Tuning a helical minibinder against SON protein

This site on SON protein mixes exposed hydrophobic side chains with lysines, arginines and free backbone groups. A binder has to cover the greasy parts while giving partners to the polar groups it screens from water. Every structure and binding outcome here comes from a predictive model, and none is measured.

The target, possibly a single domain of SON: MRREKEYLKECLEKAGIKNEVITTWKRLQLKTDSHVGAVLREGQTITRDGSKRNYEDQNGVRCVRTKVYAVDTRFKVVIGEYSEEACEAIFLAFLEVLGQGIRLDGNYVDIELGEVEWVDKEDSILKANIACQIPVTFHGGIYRDDKKKTASVGGIRPA

The starting 66-residue minibinder: QDEEEEEEAEDDELFKEVYDALRALRARGPSAQEAYDEIRRSRPGWSGLAAYLMLQRWLRRLRRRQ

Predicted complex (target, then binder):
């Protein structure tokens, strides 16, 4: 969860968020500036998987990596600005910077965007600053590595 | 690190406090405006944006229970 959060903070910074990116509700509650970037935890969904892939380690040893659990980690990215035009500019820049996925500990984790919600002065109960909320899900996993037994090739073999 | 973990734990308590404040309204079937106003009343130091985002989080929670 920490690495995913840091990636999103970095994307917001590259997209033009100049204030410190907020990552907790404790800090968000104190934020009065219209210019805001936030990455808020929304939770995780963990399900059993069991899919396997074969690979060779750097020493040529045959191994199996099992995805024991699939882990969906959800965030809400918030961009706020003084005007709709300024907010849209950062939003589009964020989309340009955001990759289709990241690599964590040797595993590709793809990034899925959800339905983007806009807070408009005229269309919202807030009737205040312009903001958008971007749901972001990281599709990761919890893995176990095992060495393959008995079927060695080119190495030590049972008698 | 440790500071962020402490802040995250404080967030969990914050959610409980806000949801408790909204409990009586939930029983009556409140409008979004009524819930927003209660968040702002119970948390007078919050920005409008923070209160609005909390309202949206609460509304999503209600929809999941249907």
């Amino acid at each position: 969860m920490r690495r995913e959060k840091e990636y999103l903070k970095e994307c917001l910074e590259k997209a033009g968020i100049k204030n410190e990116v907020i990552t907790t509700w404790k800090r968000l509650q104190l934020k009065t500036d219209s210019h805001v970037g936030a990455v808020l935890r929304e939770g995780q969904t963990i399900t059993r998987d069991g899919s396997k892939r074969n690979y060779e380690d750097q020493n040529g040893v045959r191994c199996v990596r099992t995805k024991v659990y699939a882990v969906d980690t959800r965030f809400k990215v918030v961009i706020g600005e003084y005007s709709e035009e300024a907010c849209e500019a950062i939003f589009l820049a964020f989309l340009e910077v955001l990759g289709q996925g990241i690599r964590l500990d040797g595993n590709y984790v793809d990034i899925e965007l959800g339905e983007v919600e806009w807070v408009d002065k005229e269309d919202s109960i807030l009737k205040a600053n312009i903001a958008c909320q971007i749901p972001v899900t990281f599709h990761g996993g919890i893995y176990r590595d095992d060495k393959k037994k008995t079927a060695s090739v080119g190495g030590i073999r049972p008698a | 690190q440790d500071e962020e973990e402490e802040e995250e734990a404080e967030d969990d308590e914050l959610f409980k406090e806000v949801y408790d404040a909204l409990r009586a309204l939930r029983a009556r079937g409140p409008s979004a405006q009524e819930a927003y106003d209660e968040i702002r009343r119970s948390r007078p130091g919050w920005s409008g944006l923070a209160a609005y985002l909390m309202l949206q989080r609460w509304l999503r929670r209600l929809r999941r229970r249907q």

The binder's acidic first helix faces target Lys5, Lys26, Arg27 and Arg41. Its second helix rests on target Ile125, the following loop meets target Gln29, and its third helix spans target Trp25 and Ile125. This design is the first baseline, and each mutant is built on and compared with the baseline of the moment.

The first mutant combines Q33R, S47A and G48K. Binder Gln33 rests on target Ile125, Ser47 hydrogen-bonds to the target backbone at Gln29 and Lys31, and Gly48 grazes target Leu126. Checked in silico, the set looks like a large downgrade, and no reliable pose emerges. Alanine lacks the hydroxyl that may anchor the loop, though either new positive charge could also matter.

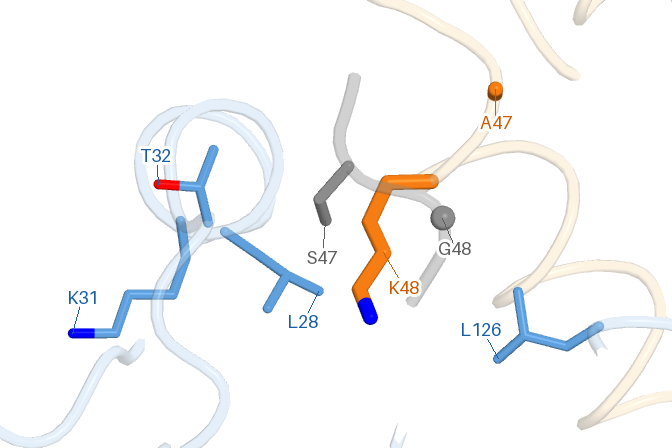
G48K and S47A are overlaid on the baseline pose near target Lys31 and Leu126, with old side chains gray, new ones orange and target residues blue. Throughout, dashed lines are the polar contacts of just the one model drawn; a bond that most other predictions lack is treated as absent in the text.

Next come A9E, S47A and Y52F. Binder Ala9 has no steady partner, Ser47 holds the target backbone, and Tyr52 lies against target Val119, Ile125 and Leu126. When these edits are introduced, the predicted complex is far weaker. Its geometry is uncertain, but the missing serine hydroxyl is again a suspect.

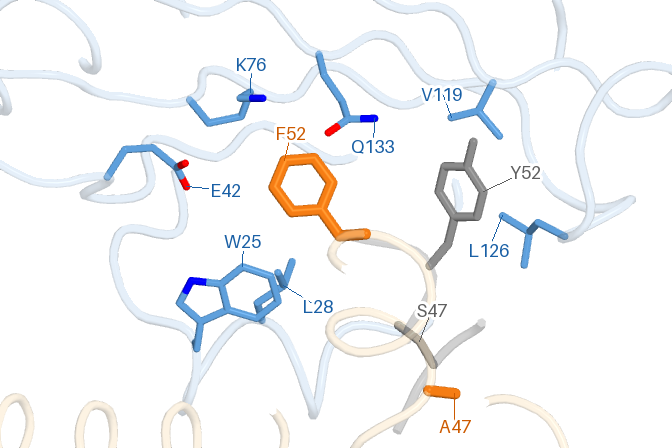
Y52F and S47A are overlaid on the baseline pose, with target Leu28, Val119 and Leu126.

S47A and Y52F, at the same backbone and hydrophobic contacts, are now tried with W58F, at a binder tryptophan with no lasting target contact. Binding drops sharply, per model, and the binder has no dependable placement. S47A is common to all the mutants so far, which suggests that its lost hydrogen bonding matters, although it is never alone.

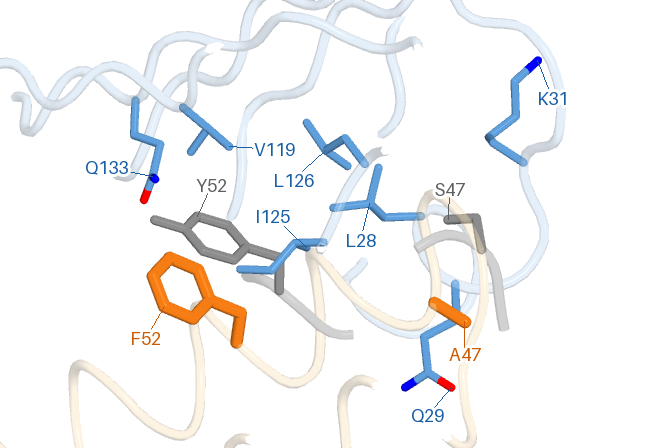
S47A and Y52F appear with target Gln29, Lys31, Val119 and Ile125.

Another mutant carries Q1E, E5I and M54G. Binder Gln1 hydrogen-bonds to target Arg2, Glu5 has no regular partner, and Met54 sits against target Trp25. The combination probably impairs binding severely, with no trustworthy pose predicted. Glycine is a plausible cause, since it both uncovers the tryptophan and tends to loosen a helix.

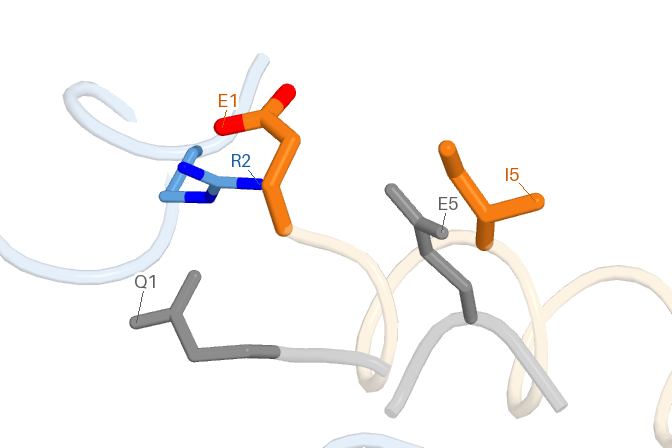
Q1E and E5I are superimposed on the baseline pose beside target Arg2.

A32Y and R57H change binder Ala32, which skims target Ile125, and binder Arg57, which forms a salt bridge with target Glu42. Per the model, the pair probably impairs recognition greatly. New contacts cannot be assigned. Histidine is short and mostly neutral, so it likely gives up the salt bridge, while tyrosine may be too bulky for its place.

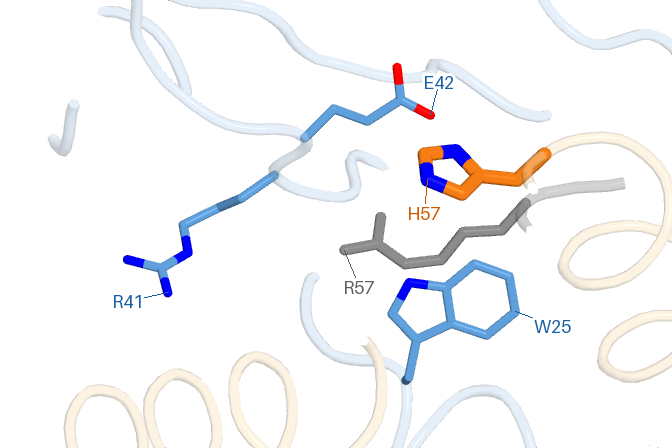
R57H is shown with target Trp25, Arg41 and Glu42.

Q33R and Y52F are paired next, changing two binder residues that both lean on target Ile125. The annotation from the prediction reads: probably a worse binder. The pose is unresolved, so contacts cannot separate the added charge from the lost tyrosine hydroxyl. The decline is smaller than in the mutants containing S47A, consistent with a role for that serine.

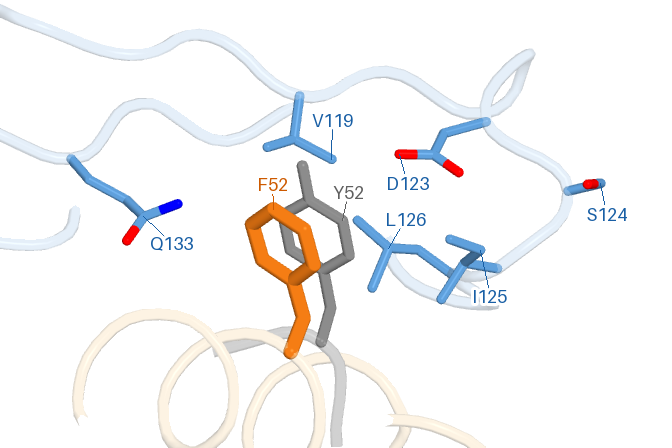
Y52F is shown among target Val119, Asp123, Ile125 and Leu126.

F15I, Y36F and G48K follow. Binder Phe15 contacts target Trp25, Tyr36 contacts target Ile125, and Gly48 just reaches target Leu126. Checked in silico, this looks like an upgrade, and all three edits enter the baseline. Each new residue keeps its predecessor's partner, while binder Gln1 loses its hydrogen bond to target Arg2 and binder Gln33 its packing on target Ile125. The hydrophobic side chains may fit better, but the contacts do not explain the gain.

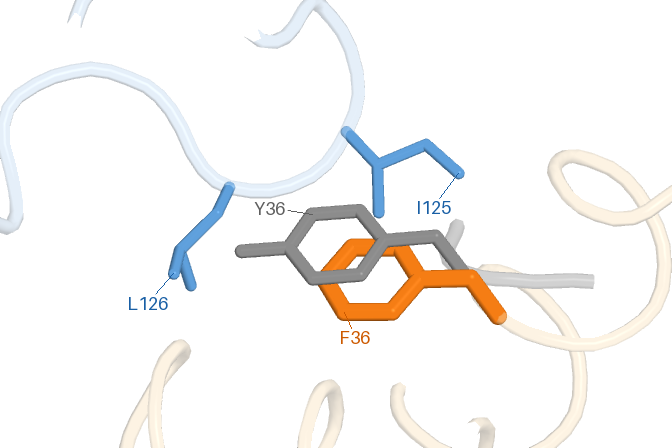
Y36F sits beside target Ile125 and Leu126.

The next edits are E7D, W46N and M54L. Binder Glu7 lies along target Thr24, Lys26 and Arg27, with a hydrogen bond to the first and a salt bridge to the last. Binder Trp46 covers target Trp25 and Gln29, hydrogen-bonding to the latter, and Met54 also meets target Trp25. With these edits introduced, the modelled complex is much weaker and has no settled arrangement. Shorter side chains may fall short of both the basic patch and the tryptophan.

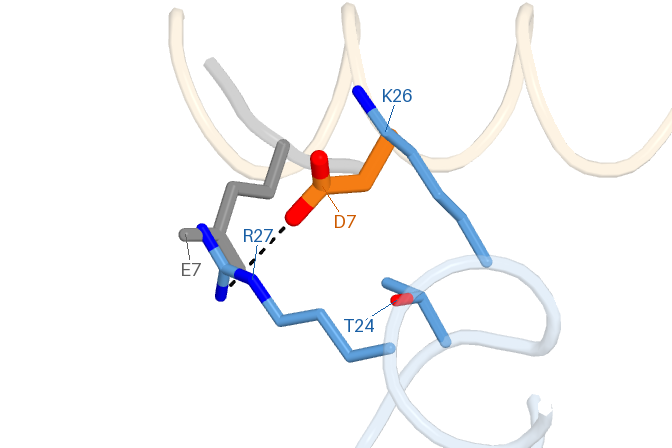
E7D is drawn with target Thr24, Lys26 and Arg27.

L55A and Q56N are tried where binder Leu55 brushes target Ile125 and binder Gln56 brushes target Glu117 and Gln133. Binding rises substantially, per model, and both edits join the baseline. Binder Ala55 has no steady contact, and Asn56 only grazes target Gln133. Elsewhere, binder Ser47 gains a hydrogen bond to the backbone of target Leu28, Ala50 meets target Gln29, and Arg60 pairs with target Glu117. Binder Arg64 is no longer close to the like charge of target Arg74, though Trp46 loses its hydrogen bond to target Gln29. Trimming this part of the helix may let the binder seat better.

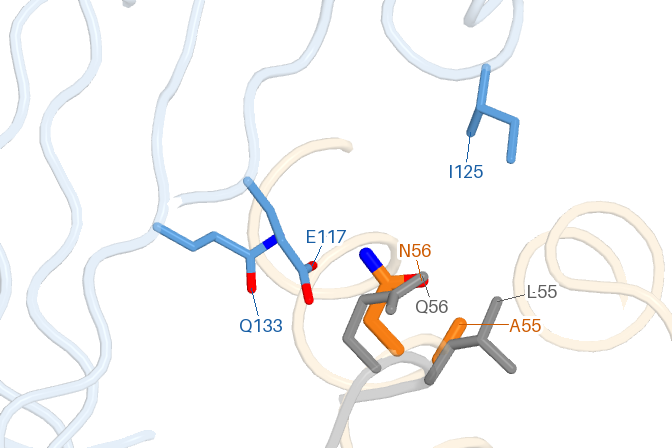
Q56N and L55A appear with target Glu117, Ile125 and Gln133.

D11E, I15T and L53P all change neighbors of target Trp25. Binder Asp11 hydrogen-bonds to the target backbone at Trp25 and Lys26, Ile15 touches the tryptophan, and Leu53 lies between it and target Val78 and Gln133. The set probably impairs binding badly, and the prediction gives no credible pose. Proline likely distorts the third helix, glutamate may overshoot the backbone, and threonine offers less nonpolar surface.

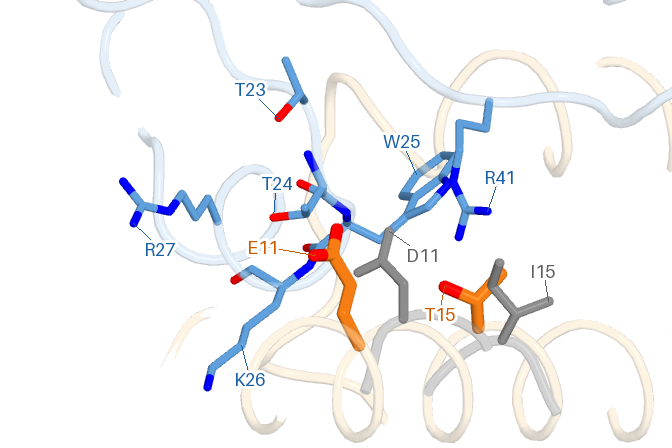
D11E and I15T are overlaid on the baseline pose near target Thr24, Trp25 and Lys26.

A32L and Y52F alter binder Ala32, at the fringe of target Ile125, and binder Tyr52, on target Val119, Ile125 and Leu126. Per the model, they probably leave recognition about the same, so neither is kept. Leucine now packs against target Ile125, phenylalanine retains the tyrosine's partners, and binder Arg61 gains a salt bridge to target Glu42. The ring seems sufficient for packing, though opposing effects could be cancelling.

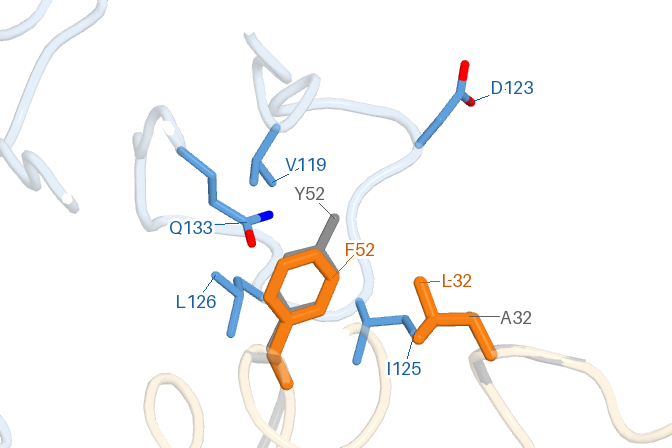
Y52F and A32L are shown around target Val119, Ile125 and Leu126.

E8R and A50L come next. Binder Glu8 pairs with target Lys5 and rests on target Arg41, while Ala50 nestles against target Leu28 and Gln29. The computed annotation: probably a much worse binder. Both new residues keep the packing, but the salt bridge disappears, as does that between binder Glu7 and target Arg27. Binder Ile15 and Trp46 also come off target Trp25. Arginine probably meets repulsion, and leucine may wedge the surfaces apart.

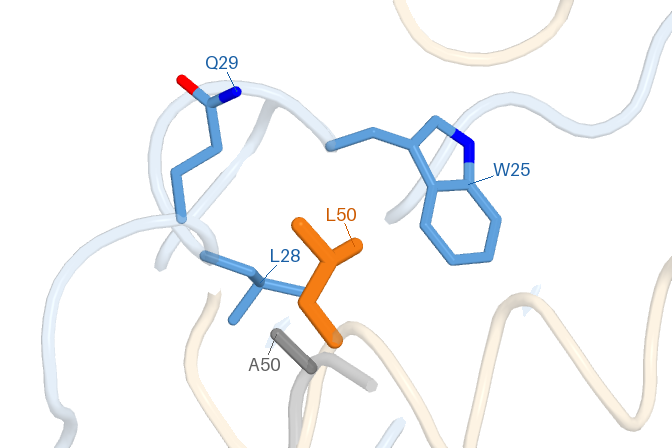
A50L is drawn beside target Trp25, Leu28 and Gln29.

E4N, Y52E and M54S replace binder Glu4, paired with target Lys5, Tyr52, on the patch around target Ile125, and Met54, on target Trp25. Checked in silico, the mutant looks like a major downgrade, with no well-defined docking. A charge and a small polar group are likely poor cover for hydrophobic surfaces, and asparagine cannot form the salt bridge.

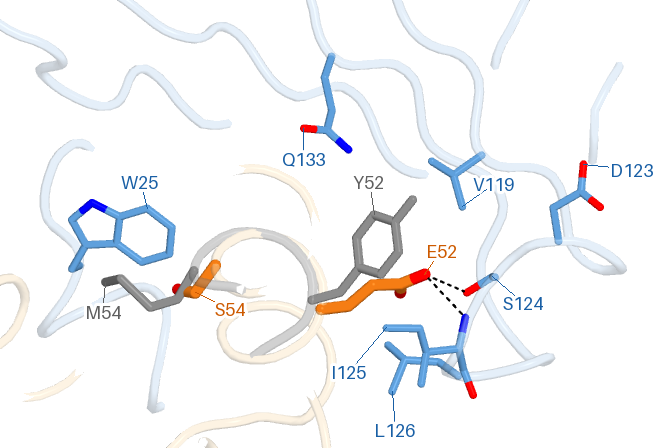
Y52E and M54S appear with target Trp25, Val119, Ile125 and Leu126.

The following mutant has E10W, K48Y and R57H. Binder Glu10 pairs with target Lys26, and Lys48 skims target Leu126. Binder Arg57 lies on target Trp25, bonds to the backbone of target Arg41 and forms a salt bridge with target Glu42. When the edits are introduced, the predicted complex is far weaker. Tryptophan and tyrosine pack against the old partners, while histidine makes only a hydrogen bond to target Glu42. The added packing apparently cannot repay the lost charge pairs and arginine's reach.

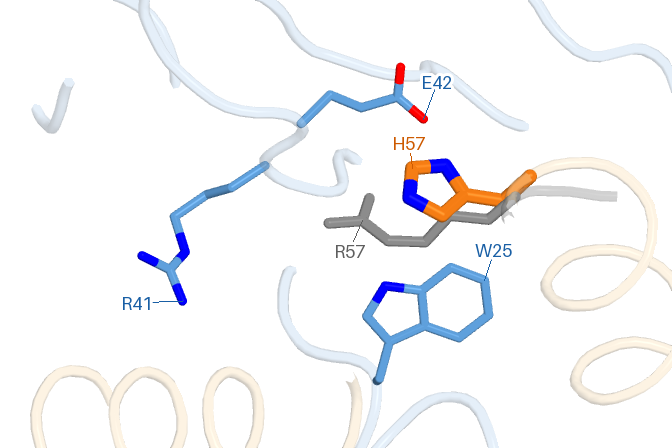
R57H is viewed against target Trp25, Arg41 and Glu42.

K16R, A32L and N56Q are tried together. Binder Lys16 has no stable partner, while Ala32 and Asn56 just reach target Ile125 and Gln133, respectively. Binding rises, per model, and this mutant becomes the baseline. Binder Arg16 stays unengaged, Leu32 packs against target Ile125, and the restored Gln56 hydrogen-bonds to target Gln133. Longer reach at the latter two positions probably helps, though the shares are unknown. The reversal also hints that the earlier large gain did not depend on asparagine.

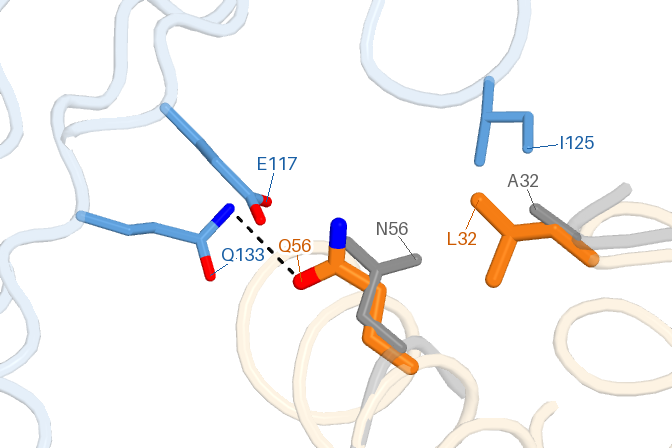
N56Q and A32L are shown with target Glu117, Ile125 and Gln133.

Next are E4W, E8W and W46L. Binder Glu4 and Glu8 both pair with target Lys5 and rest on target Arg2 and Arg41, respectively, while binder Trp46 covers target Trp25 and Gln29. These edits probably impair binding heavily, by prediction. The new tryptophans keep the arginine contacts but forfeit the salt bridges, and leucine reaches only target Gln29. Binder Arg57 also leaves target Trp25. Lost charge pairing and a less covered target tryptophan may both contribute.

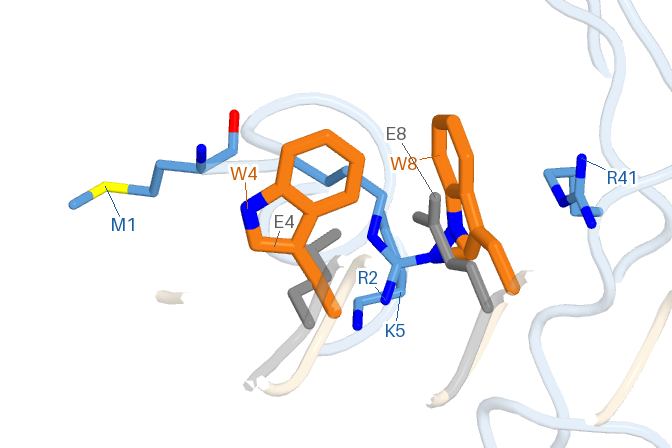
E8W and E4W are drawn near target Arg2, Lys5 and Arg41.

Q1W, E4Y and F36V change binder Gln1, which grazes target Arg2, Glu4, which engages target Arg2 and Lys5, and Phe36, which lies on target Ile125. Per the model, recognition probably stays much as it is, and the baseline stands. The tryptophan finds no steady partner, tyrosine rests on target Arg2, and valine still reaches target Ile125. The salt bridge from binder Glu4 seems replaceable, perhaps because binder Asp2 gains one with target Arg2.

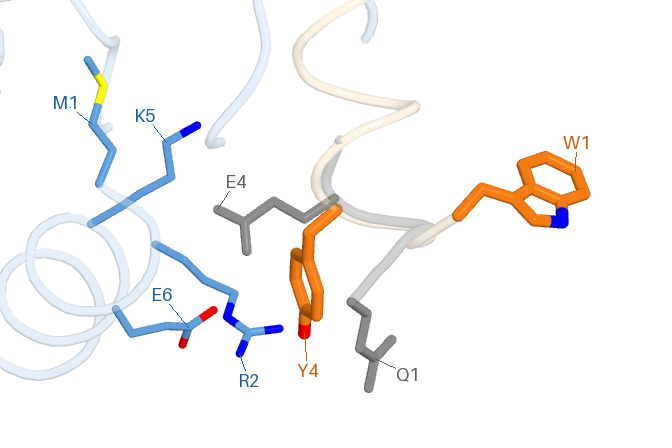
E4Y and Q1W appear beside target Met1, Arg2 and Lys5.

Q1F, D12Q and L53Y follow. Binder Gln1 skims target Arg2, Asp12 pairs with target Arg41, and Leu53 sits among target Trp25, Val78 and Gln133. The prediction is annotated as probably a far worse binder. Phenylalanine and glutamine make no lasting contact, although binder Glu8 takes up a salt bridge to target Arg41. Tyrosine keeps the leucine's neighbors but may crowd them, and losing the aspartate may add to the cost.

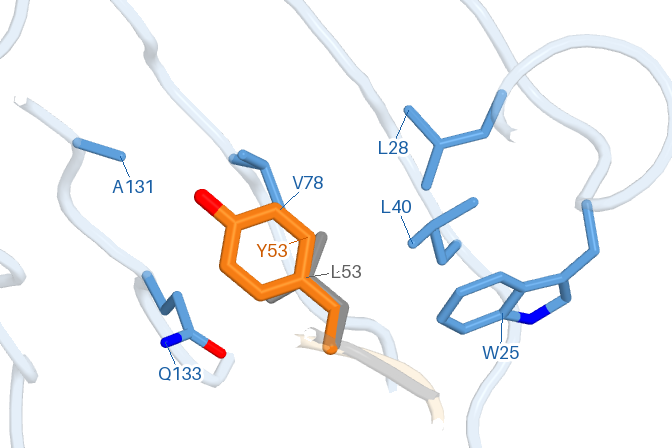
L53Y is shown among target Trp25, Leu28, Val78 and Gln133.

E10Y and Q33V replace binder Glu10, the partner of target Lys26, and binder Gln33, which again rests on target Ile125. Checked in silico, the pair looks like a downgrade and is not kept. Both new residues pack against the same partners, but the salt bridge is gone. As in the mutant containing E10W, an aromatic ring seems a poor substitute for the acid, though neither edit is isolated.

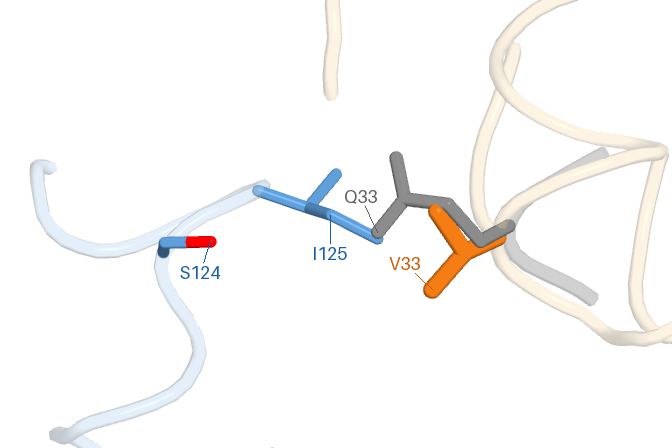
Q33V is drawn with target Ser124 and Ile125.

The best design carries F15I, K16R, A32L, Y36F, G48K and L55A, with binder Gln56 restored. It is predicted to bind far better than the start, through a confidently modelled interface.

Its sequence: QDEEEEEEAEDDELIREVYDALRALRARGPSLQEAFDEIRRSRPGWSKLAAYLMAQRWLRRLRRRQ

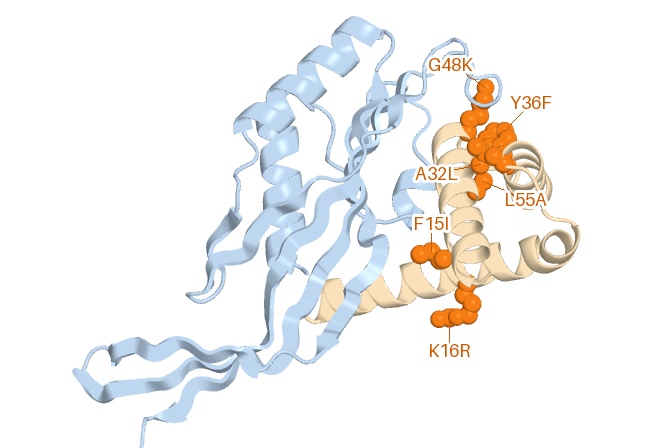
The whole final complex shows the target in pale blue and the binder in pale orange, with side chains that differ from the start as orange spheres.

Since the edits come in groups, preferences at single positions remain inferences. The predictions favor hydrophobic cover for target Trp25 from binder Leu14, Ile15, Trp46, Leu53 and Met54, and for the patch around target Ile125 from binder Leu32, a nonpolar residue at 36 and an aromatic ring at 52. Small residues at binder positions 50 and 55 appear to allow close seating.

Around that core, they favor binder Asp11 and Ser47 for hydrogen bonds to the target backbone, Gln56 opposite target Gln133, and the long, charged Arg57 opposite target Glu42. Acids at binder positions 8, 10 and 12 suit target Lys5, Lys26 and Arg41, while positions 1 and 4 look more forgiving. The predictions disfavor removing those charge pairs or the hydroxyl at binder position 47, adding bulk at 50 or 53, putting small polar or charged groups in place of the hydrophobic cover, and placing proline or glycine in the middle of the third helix.